Engineer: The target is a YdbC family protein from Bacillota, possibly a single domain of it: MNKFKYEIKKHIGIISTSSDEKVATEVNIISYNDAPEKVDIRSWNKETGRMYKGIALTYSEAQTLKDLLSNLEEN

The starting antibody Fv, numbered sequentially along each chain, is: VH: QVQLQQSGPELVRPGVSVKISCKGSGYSFTNYFMHWVKQSHAESLEWIGVINTDNRKTNYNQKFKDKATMTVDISSSTAYLELARLTSEDSAIYYCAREEPFLNAFQYWGQGTLVTVSS VL: DIVMTQTPKFLLVSAGDKVTITCKASQSVDDDVTWYQQKPGQSPKLLIYYASNRHTGVPDRFTGSGYGTDFTFTISTVQAEDLAVYFCQQLYSDPLTFGGGTKVEIK

Predicted complex (target, then binder):
Amino acid sequence: MNKFKYEIKKHIGIISTSSDEKVATEVNIISYNDAPEKVDIRSWNKETGRMYKGIALTYSEAQTLKDLLSNLEEN
Amino acid sequence: QVQLQQSGPELVRPGVSVKISCKGSGYSFTNYFMHWVKQSHAESLEWIGVINTDNRKTNYNQKFKDKATMTVDISSSTAYLELARLTSEDSAIYYCAREEPFLNAFQYWGQGTLVTVSS
Amino acid sequence: DIVMTQTPKFLLVSAGDKVTITCKASQSVDDDVTWYQQKPGQSPKLLIYYASNRHTGVPDRFTGSGYGTDFTFTISTVQAEDLAVYFCQQLYSDPLTFGGGTKVEIK
Repeated sequence: MNKFKYEIKKHIGIISTSSDEKVATEVNIISYNDAPEKVDIRSWNKETGRMYKGIALTYSEAQTLKDLLSNLEEN
Repeated sequence: QVQLQQSGPELVRPGVSVKISCKGSGYSFTNYFMHWVKQSHAESLEWIGVINTDNRKTNYNQKFKDKATMTVDISSSTAYLELARLTSEDSAIYYCAREEPFLNAFQYWGQGTLVTVSS
Repeated sequence: DIVMTQTPKFLLVSAGDKVTITCKASQSVDDDVTWYQQKPGQSPKLLIYYASNRHTGVPDRFTGSGYGTDFTFTISTVQAEDLAVYFCQQLYSDPLTFGGGTKVEIK
């Protein structure tokens, strides 16, 4: 893939941060290669902006995930 | 075609610095992270660090923090690795490598730059 | 730092033999393991990414597997052109780290 780009349209929030605060797992609204926006859940290196493995969901999938997570029992 | 072309071999004395170049062609240089890797011998690869070619932010392997400096010149699509205060332990082949985020792998590597620090 | 312990360090095999190389990570790296081949005088070449996915153009005899800490790379029927050093690499967290390499020679 000789042309790769993304644009973070909106920062939703931080799920967790590593103990050295260099890596954060975030929820963002992202467009990859000018494609329609996705709800992106992924870890980022906050010093460099490197993206790590994650998942990009359609809005519909994210709403389904929200419903599923609302059924979690607190441990 | 994606190509990473590195500068030629360096033979230097201890205590000086060397600056290695890596020119990327065939792709949008600022859309991909550039990594540097040291190969001291055939069975020893060490990650030096990564530079965000768009905003120039870096993350170094702590082992190399006081040895290596990574920079880029966006106008020439070229990444640089500077090695300071060279010793015989710095003699190695140095590679640039482009990160492939969807693959989480280094698909494209430069040809390597041999640095030899003479005694 | 995540240590990638790669074994064996050296294999001398005959053409047609099965080659098995393992990497053990000092902590879980999920499936963020990549395998490279480095032939003499060449740069490393990507073979396997995400533990088990062959890169485009890589022959079927090269396979990878694993998740978590234990990873395996196999050449099902080694050929003369497979003479190389093979490396695993974790890309789960910085600093990125490589295994110590496995030199495969064909007798």

Analyst: Every structure and outcome here is a prediction, with no measured affinity behind it.

Engineer: What does heavy F102L, in CDR-H3, do?

Analyst: It ranks about level with the start, so F102 stays. Neither version settles into a reliable pose, so the tie says little about this position.

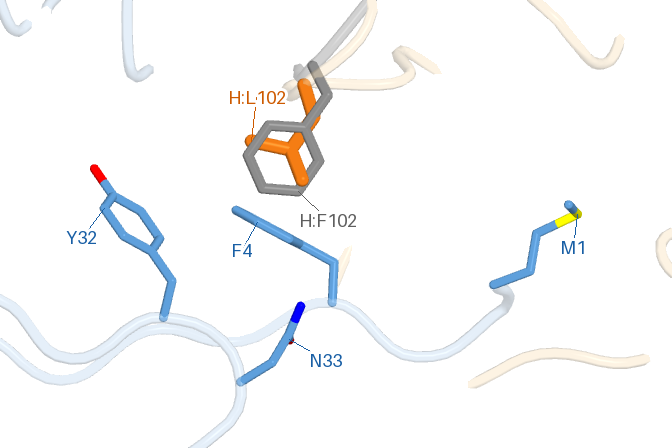
Heavy F102L near target M1, F4, Y32 and N33, with the old side chain gray, the new one orange and target residues blue. Dashes in these pictures mark polar contacts in a single prediction; a bond that most other predictions lack is treated as absent in the text.

Engineer: And heavy N59S, in CDR-H2?

Analyst: This candidate ranks better and becomes the best design so far. A defined pose appears, with serine just grazing target E47 and T48. The smaller side chain may leave room for that target loop.

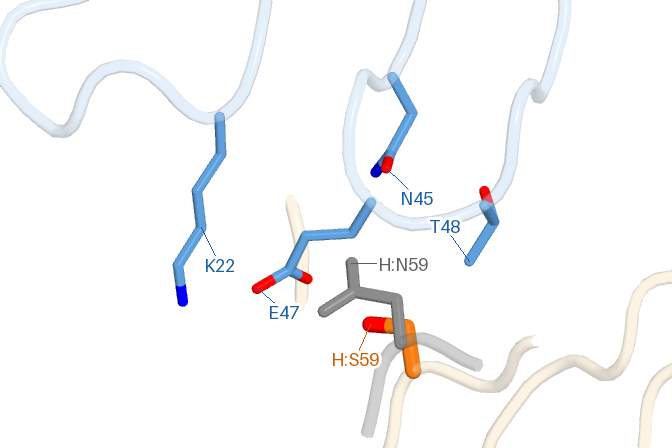
Heavy N59S with target K22, N45, E47 and T48.

Engineer: What about adding heavy N31S, in CDR-H1?

Analyst: Predicted affinity is higher, and the mutation is kept. Like asparagine, serine lies against target F4 and hydrogen-bonds to its backbone. The gains are nearby: heavy Y27 meets target N2, while heavy S28 forms a backbone hydrogen bond with N2 and contacts K3. A shorter side chain may let the two backbones draw closer.

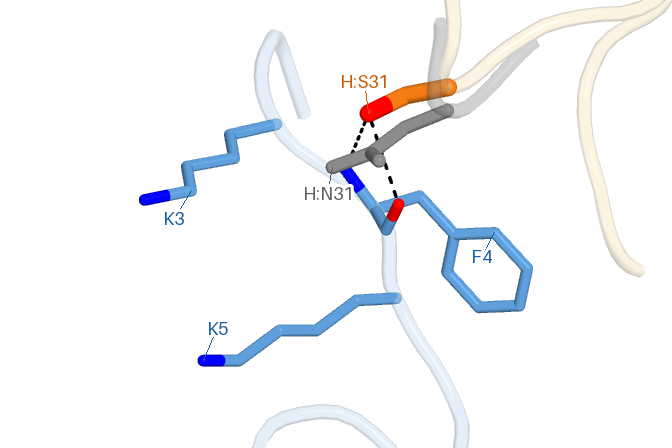
Heavy N31S with target K3, F4 and K5.

Engineer: How does heavy R98T fare, at the base of CDR-H3?

Analyst: It ranks worse, so R98 stays. Arginine hydrogen-bonds to the backbone of target M1, which threonine seems too short to reach. Heavy Y32 also loses its bond to the target K3 backbone, and new contacts with target F4, Y6 and M51 apparently do not compensate.

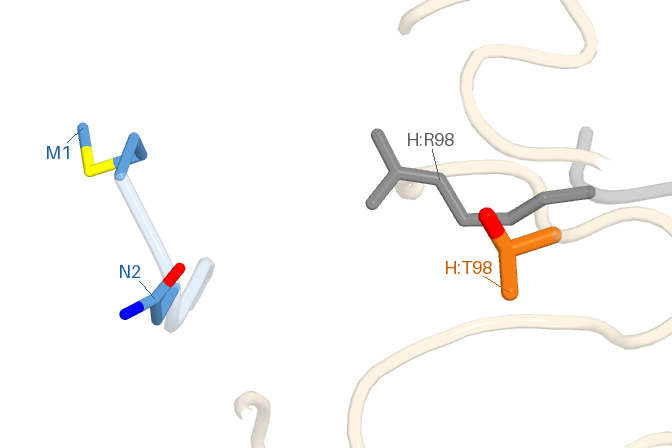
Heavy R98T with target M1 and N2.

Engineer: And its neighbor, heavy E99N?

Analyst: Predicted affinity is far lower. The glutamate rests against target R50 and forms a salt bridge with it. With the shorter, neutral asparagine no reliable pose remains, suggesting that this charge pair anchors the complex.

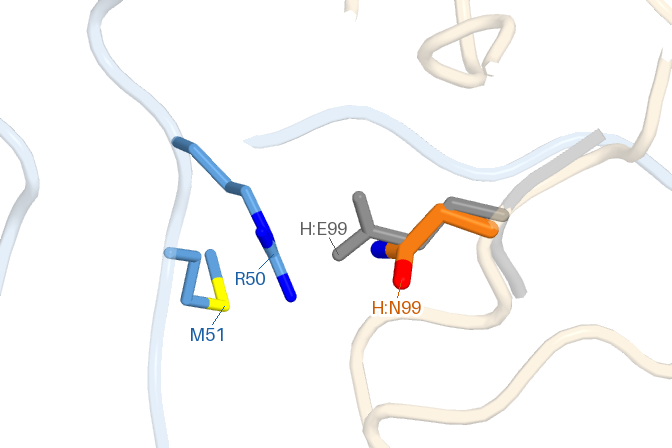
Heavy E99N with target R50 and M51.

Engineer: What happens with heavy F102V?

Analyst: It underperforms badly in silico. In the now settled pose, phenylalanine spans target F4, Y32 and M51, whereas valine reaches only F4. Heavy Y32 and V50 lose contacts too. This hydrophobic patch appears to need a broad side chain.

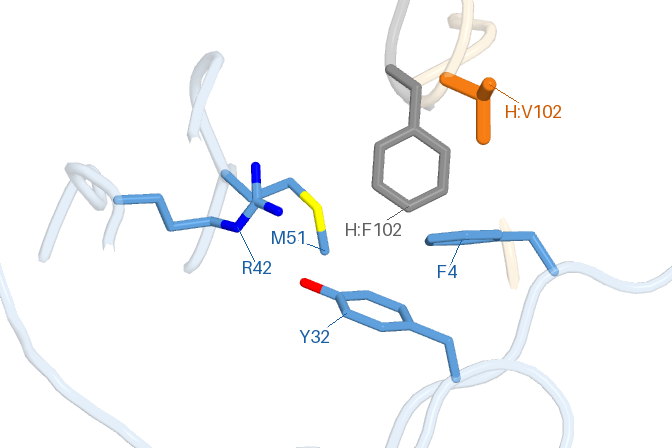
Heavy F102V with target F4, Y32, R42 and M51.

Engineer: What about heavy S28T together with light D94E?

Analyst: The pair outperforms the best design so far in silico, and both are carried forward. In CDR-H1, threonine keeps serine's backbone bond to target N2 and its contact with K3. In CDR-L3, glutamate keeps the salt bridge to target R50 but gives up a hydrogen bond to N45. These contacts don't explain the gain, and neither mutation can be credited alone.

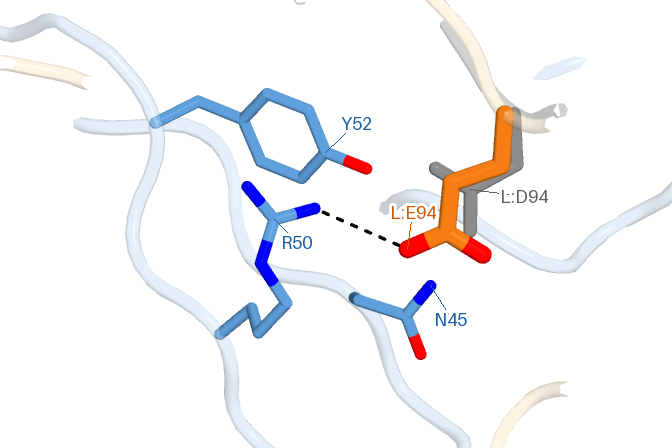
Light D94E with target N45, R50 and Y52.

Engineer: And heavy G26S with heavy E99W?

Analyst: That candidate ranks far worse and has no dependable pose. G26 only brushes target N2, while tryptophan removes the salt bridge from E99 to target R50. The lost charge is the likelier cause, given E99N, though G26S may contribute.

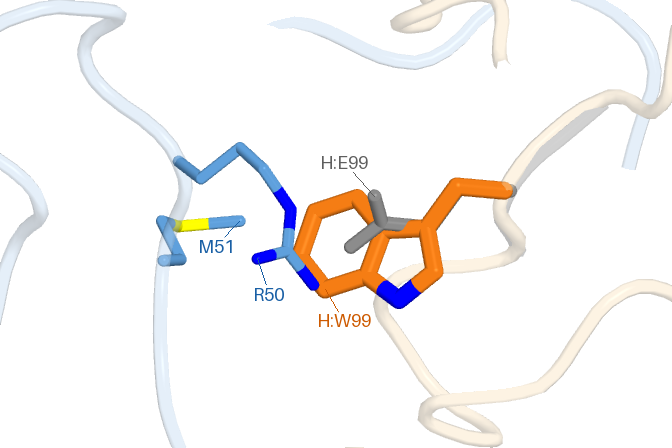
Heavy E99W laid onto the earlier design's pose, with target R50 and M51.

Engineer: How about heavy Y27S with heavy Y32R?

Analyst: Predicted affinity is much lower. Heavy Y32 lies along target N2, K3 and F4 and hydrogen-bonds to the backbone from M1 to K3; arginine contacts only target Y6. Serine keeps just a trace of Y27's contact with target N2, and heavy T28 and S31 lose their bonds to the target backbone. The hold on the N-terminus unravels, though the two mutations' shares are unclear.

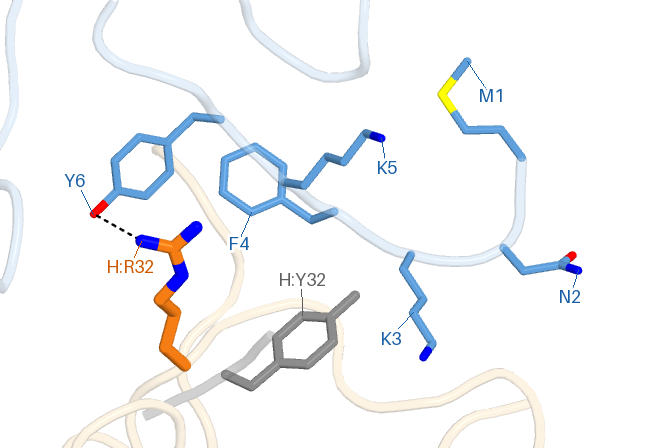
Heavy Y32R with target M1, N2, K3, F4, K5 and Y6.

Engineer: What does heavy N52D do, in CDR-H2?

Analyst: It ranks far worse. Asparagine hydrogen-bonds to the backbone of target T48, and with aspartate the pose becomes uncertain. Aspartate is similar in shape but cannot donate a hydrogen bond, and its charge may be unwelcome near target E47.

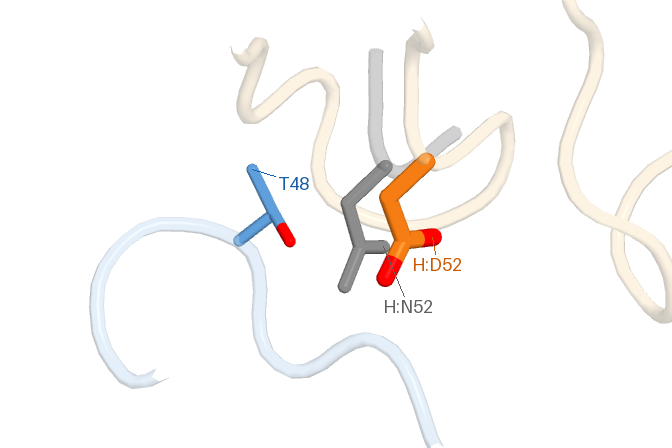
Heavy N52D with target T48.

Engineer: And heavy Y32N by itself?

Analyst: In silico it underperforms by a wide margin. Asparagine makes no lasting target contact, and heavy Y27, T28 and S31 lose interactions with target N2 and F4. The tyrosine's ring and hydrogen bonding seem to support the whole loop's grip.

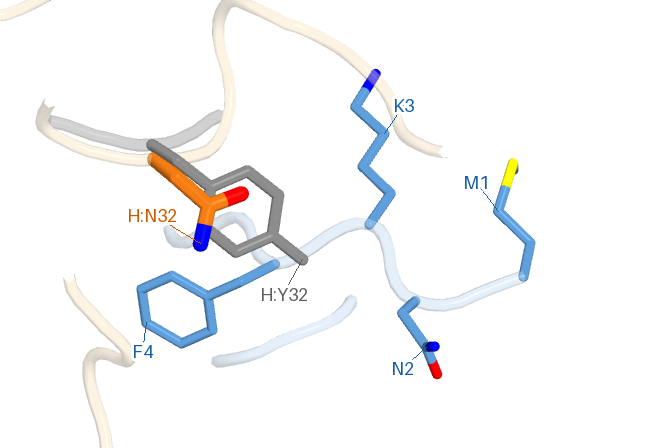
Heavy Y32N with target M1, N2, K3 and F4.

Engineer: What about light E94Q?

Analyst: Predicted affinity is far lower, and no clear pose survives. Glutamine is about the size of glutamate but cannot form its salt bridge with target R50. That arginine appears to need an acidic partner from each chain.

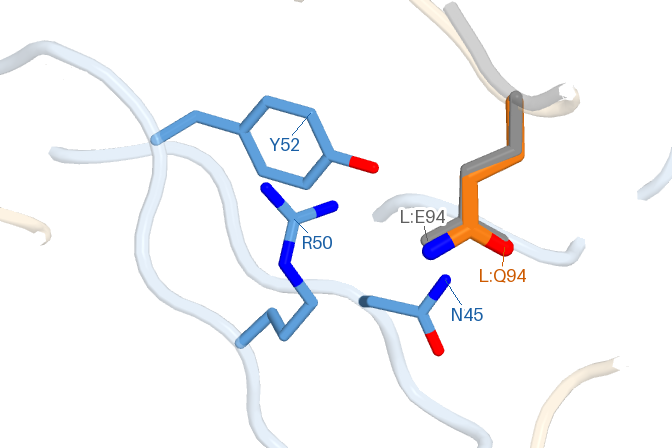
Light E94Q laid onto the earlier design's pose, with target N45, R50 and Y52.

Engineer: How does light L91T fare, in CDR-L3?

Analyst: It ranks better and is the new best design so far. Both residues only skim target Y52, so the effect is probably indirect. Heavy F102 gains contact with target M51, heavy N104 trades a hydrogen bond to target R50 for one to the M51 backbone, and light D32 forms a salt bridge with target K53. Heavy K57 loses contact with target E47. The smaller residue may let neighboring loops settle differently.

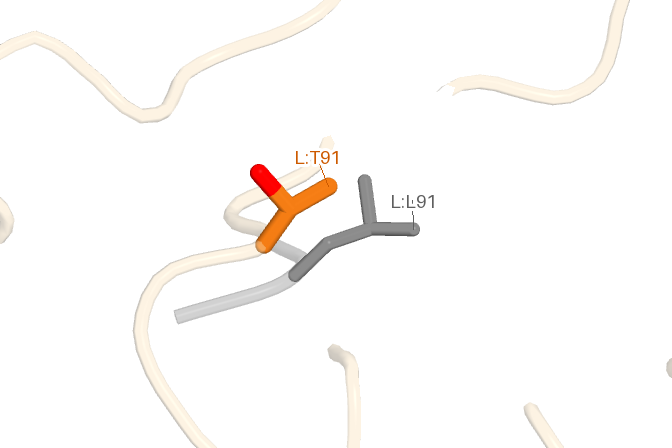
Light L91T, with no target residue close enough to be drawn.

Engineer: And heavy S59G?

Analyst: The ranking is essentially unchanged, so serine stays. Either residue just grazes target T48, and heavy K57 regains target E47 without evident benefit. The serine hydroxyl seems to matter little.

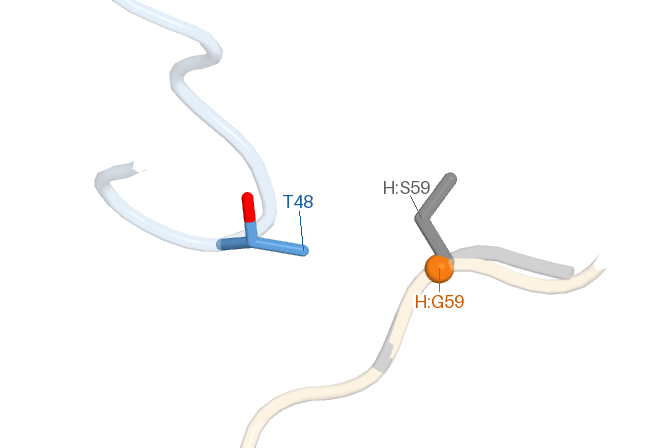
Heavy S59G with target T48.

Engineer: What about heavy P101V, in CDR-H3?

Analyst: This one ranks far worse. Proline sits against target F4, whereas valine meets M51 instead, and heavy F102 and N104 both lose their hold on M51. Proline's rigid ring probably shapes the loop for its neighbors.

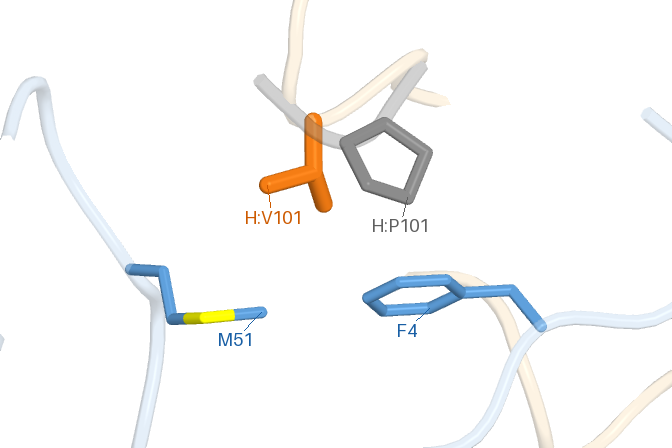
Heavy P101V with target F4 and M51.

Engineer: What does heavy S59Y do?

Analyst: Predicted affinity is much lower. Where serine hardly meets the target, tyrosine reaches K22 and E47, and light E94 gains a hydrogen bond to target Y52. But heavy V50 loses contact with target R50. With serine ahead of asparagine and level with glycine, this position seems to favor smallness over added contact.

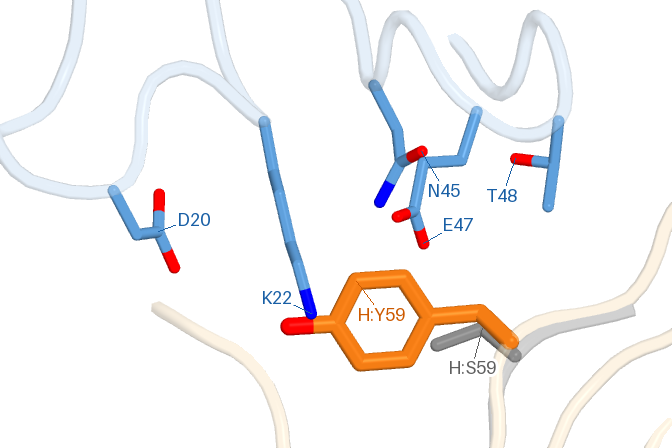
Heavy S59Y with target D20, K22, N45, E47 and T48.

Engineer: And heavy T28R with light D31Y?

Analyst: The pair underperforms in silico. Arginine keeps the backbone bond to target N2 but puts a positive charge beside K3. In CDR-L1, tyrosine replaces a salt bridge to target K53 with packing, although light D30 picks up a bridge. Heavy N104 also switches from the target M51 backbone back to R50. Either mutation could be responsible.

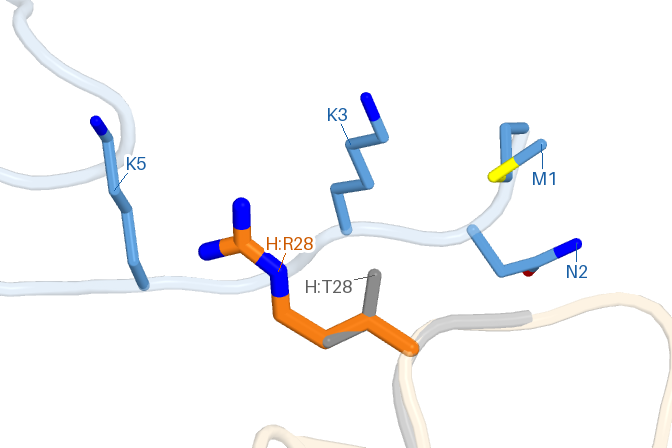
Heavy T28R with target M1, N2, K3 and K5.

Engineer: How about heavy Y27D with heavy K57R?

Analyst: It ranks far worse. Tyrosine's contact with target N2 gives way to a faint one between aspartate and K3, and heavy T28 and S31 lose their bonds to the target backbone. In CDR-H2, arginine contacts target E47 where lysine met T48. The CDR-H1 losses point toward Y27D, but neither mutation is tested alone.

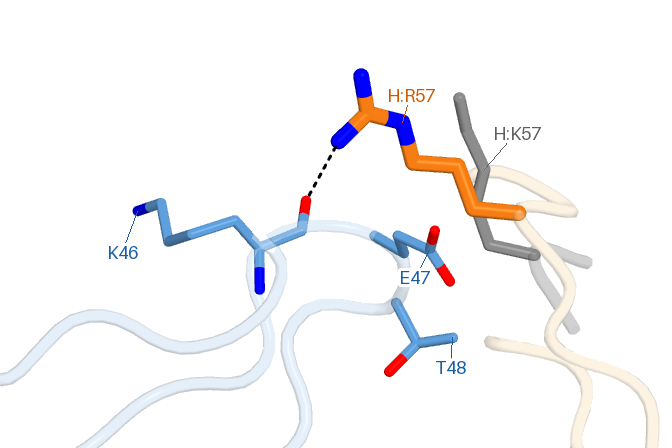
Heavy K57R with target K46, E47 and T48.

Engineer: Which design comes out best overall?

Analyst: The one with heavy S28T, N31S and N59S and light L91T and D94E. It ranks far better than the start, with a confidently predicted interface: VH: QVQLQQSGPELVRPGVSVKISCKGSGYTFTSYFMHWVKQSHAESLEWIGVINTDNRKTSYNQKFKDKATMTVDISSSTAYLELARLTSEDSAIYYCAREEPFLNAFQYWGQGTLVTVSS VL: DIVMTQTPKFLLVSAGDKVTITCKASQSVDDDVTWYQQKPGQSPKLLIYYASNRHTGVPDRFTGSGYGTDFTFTISTVQAEDLAVYFCQQTYSEPLTFGGGTKVEIK

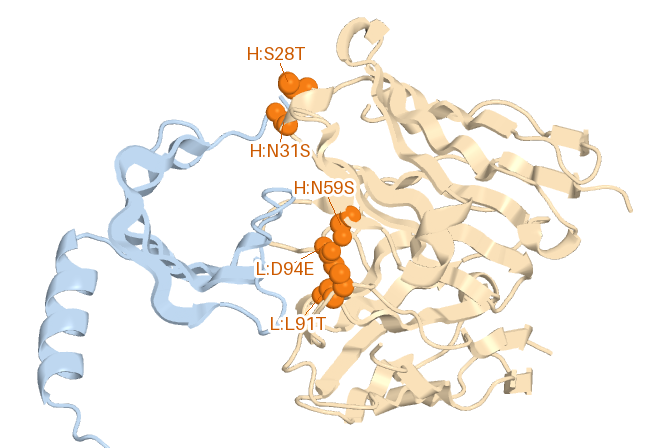
The final complex, with the target pale blue, the binder pale orange and side chains that differ from the start as orange spheres.

Engineer: So what does this target want from a binder?

Analyst: The predictions favor acids at heavy 99 and light 94 around target R50, with light D31 and D32 facing target K53. Along the target's N-terminus they favor tyrosine at heavy 32 and probably 27, with small polar residues at heavy 28 and 31 bonding to the target backbone, and arginine retained at heavy 98. Heavy P101 and the aromatic F102 cover the patch around target F4 and M51, while heavy N52 bonds to the target T48 backbone. Compact residues suit heavy 59 and light 91.

They disfavor neutralizing either partner of target R50, shrinking heavy Y32 or F102, replacing heavy P101, an acid at heavy 52, bulk at heavy 59 and, less certainly, positive charge beside target K3.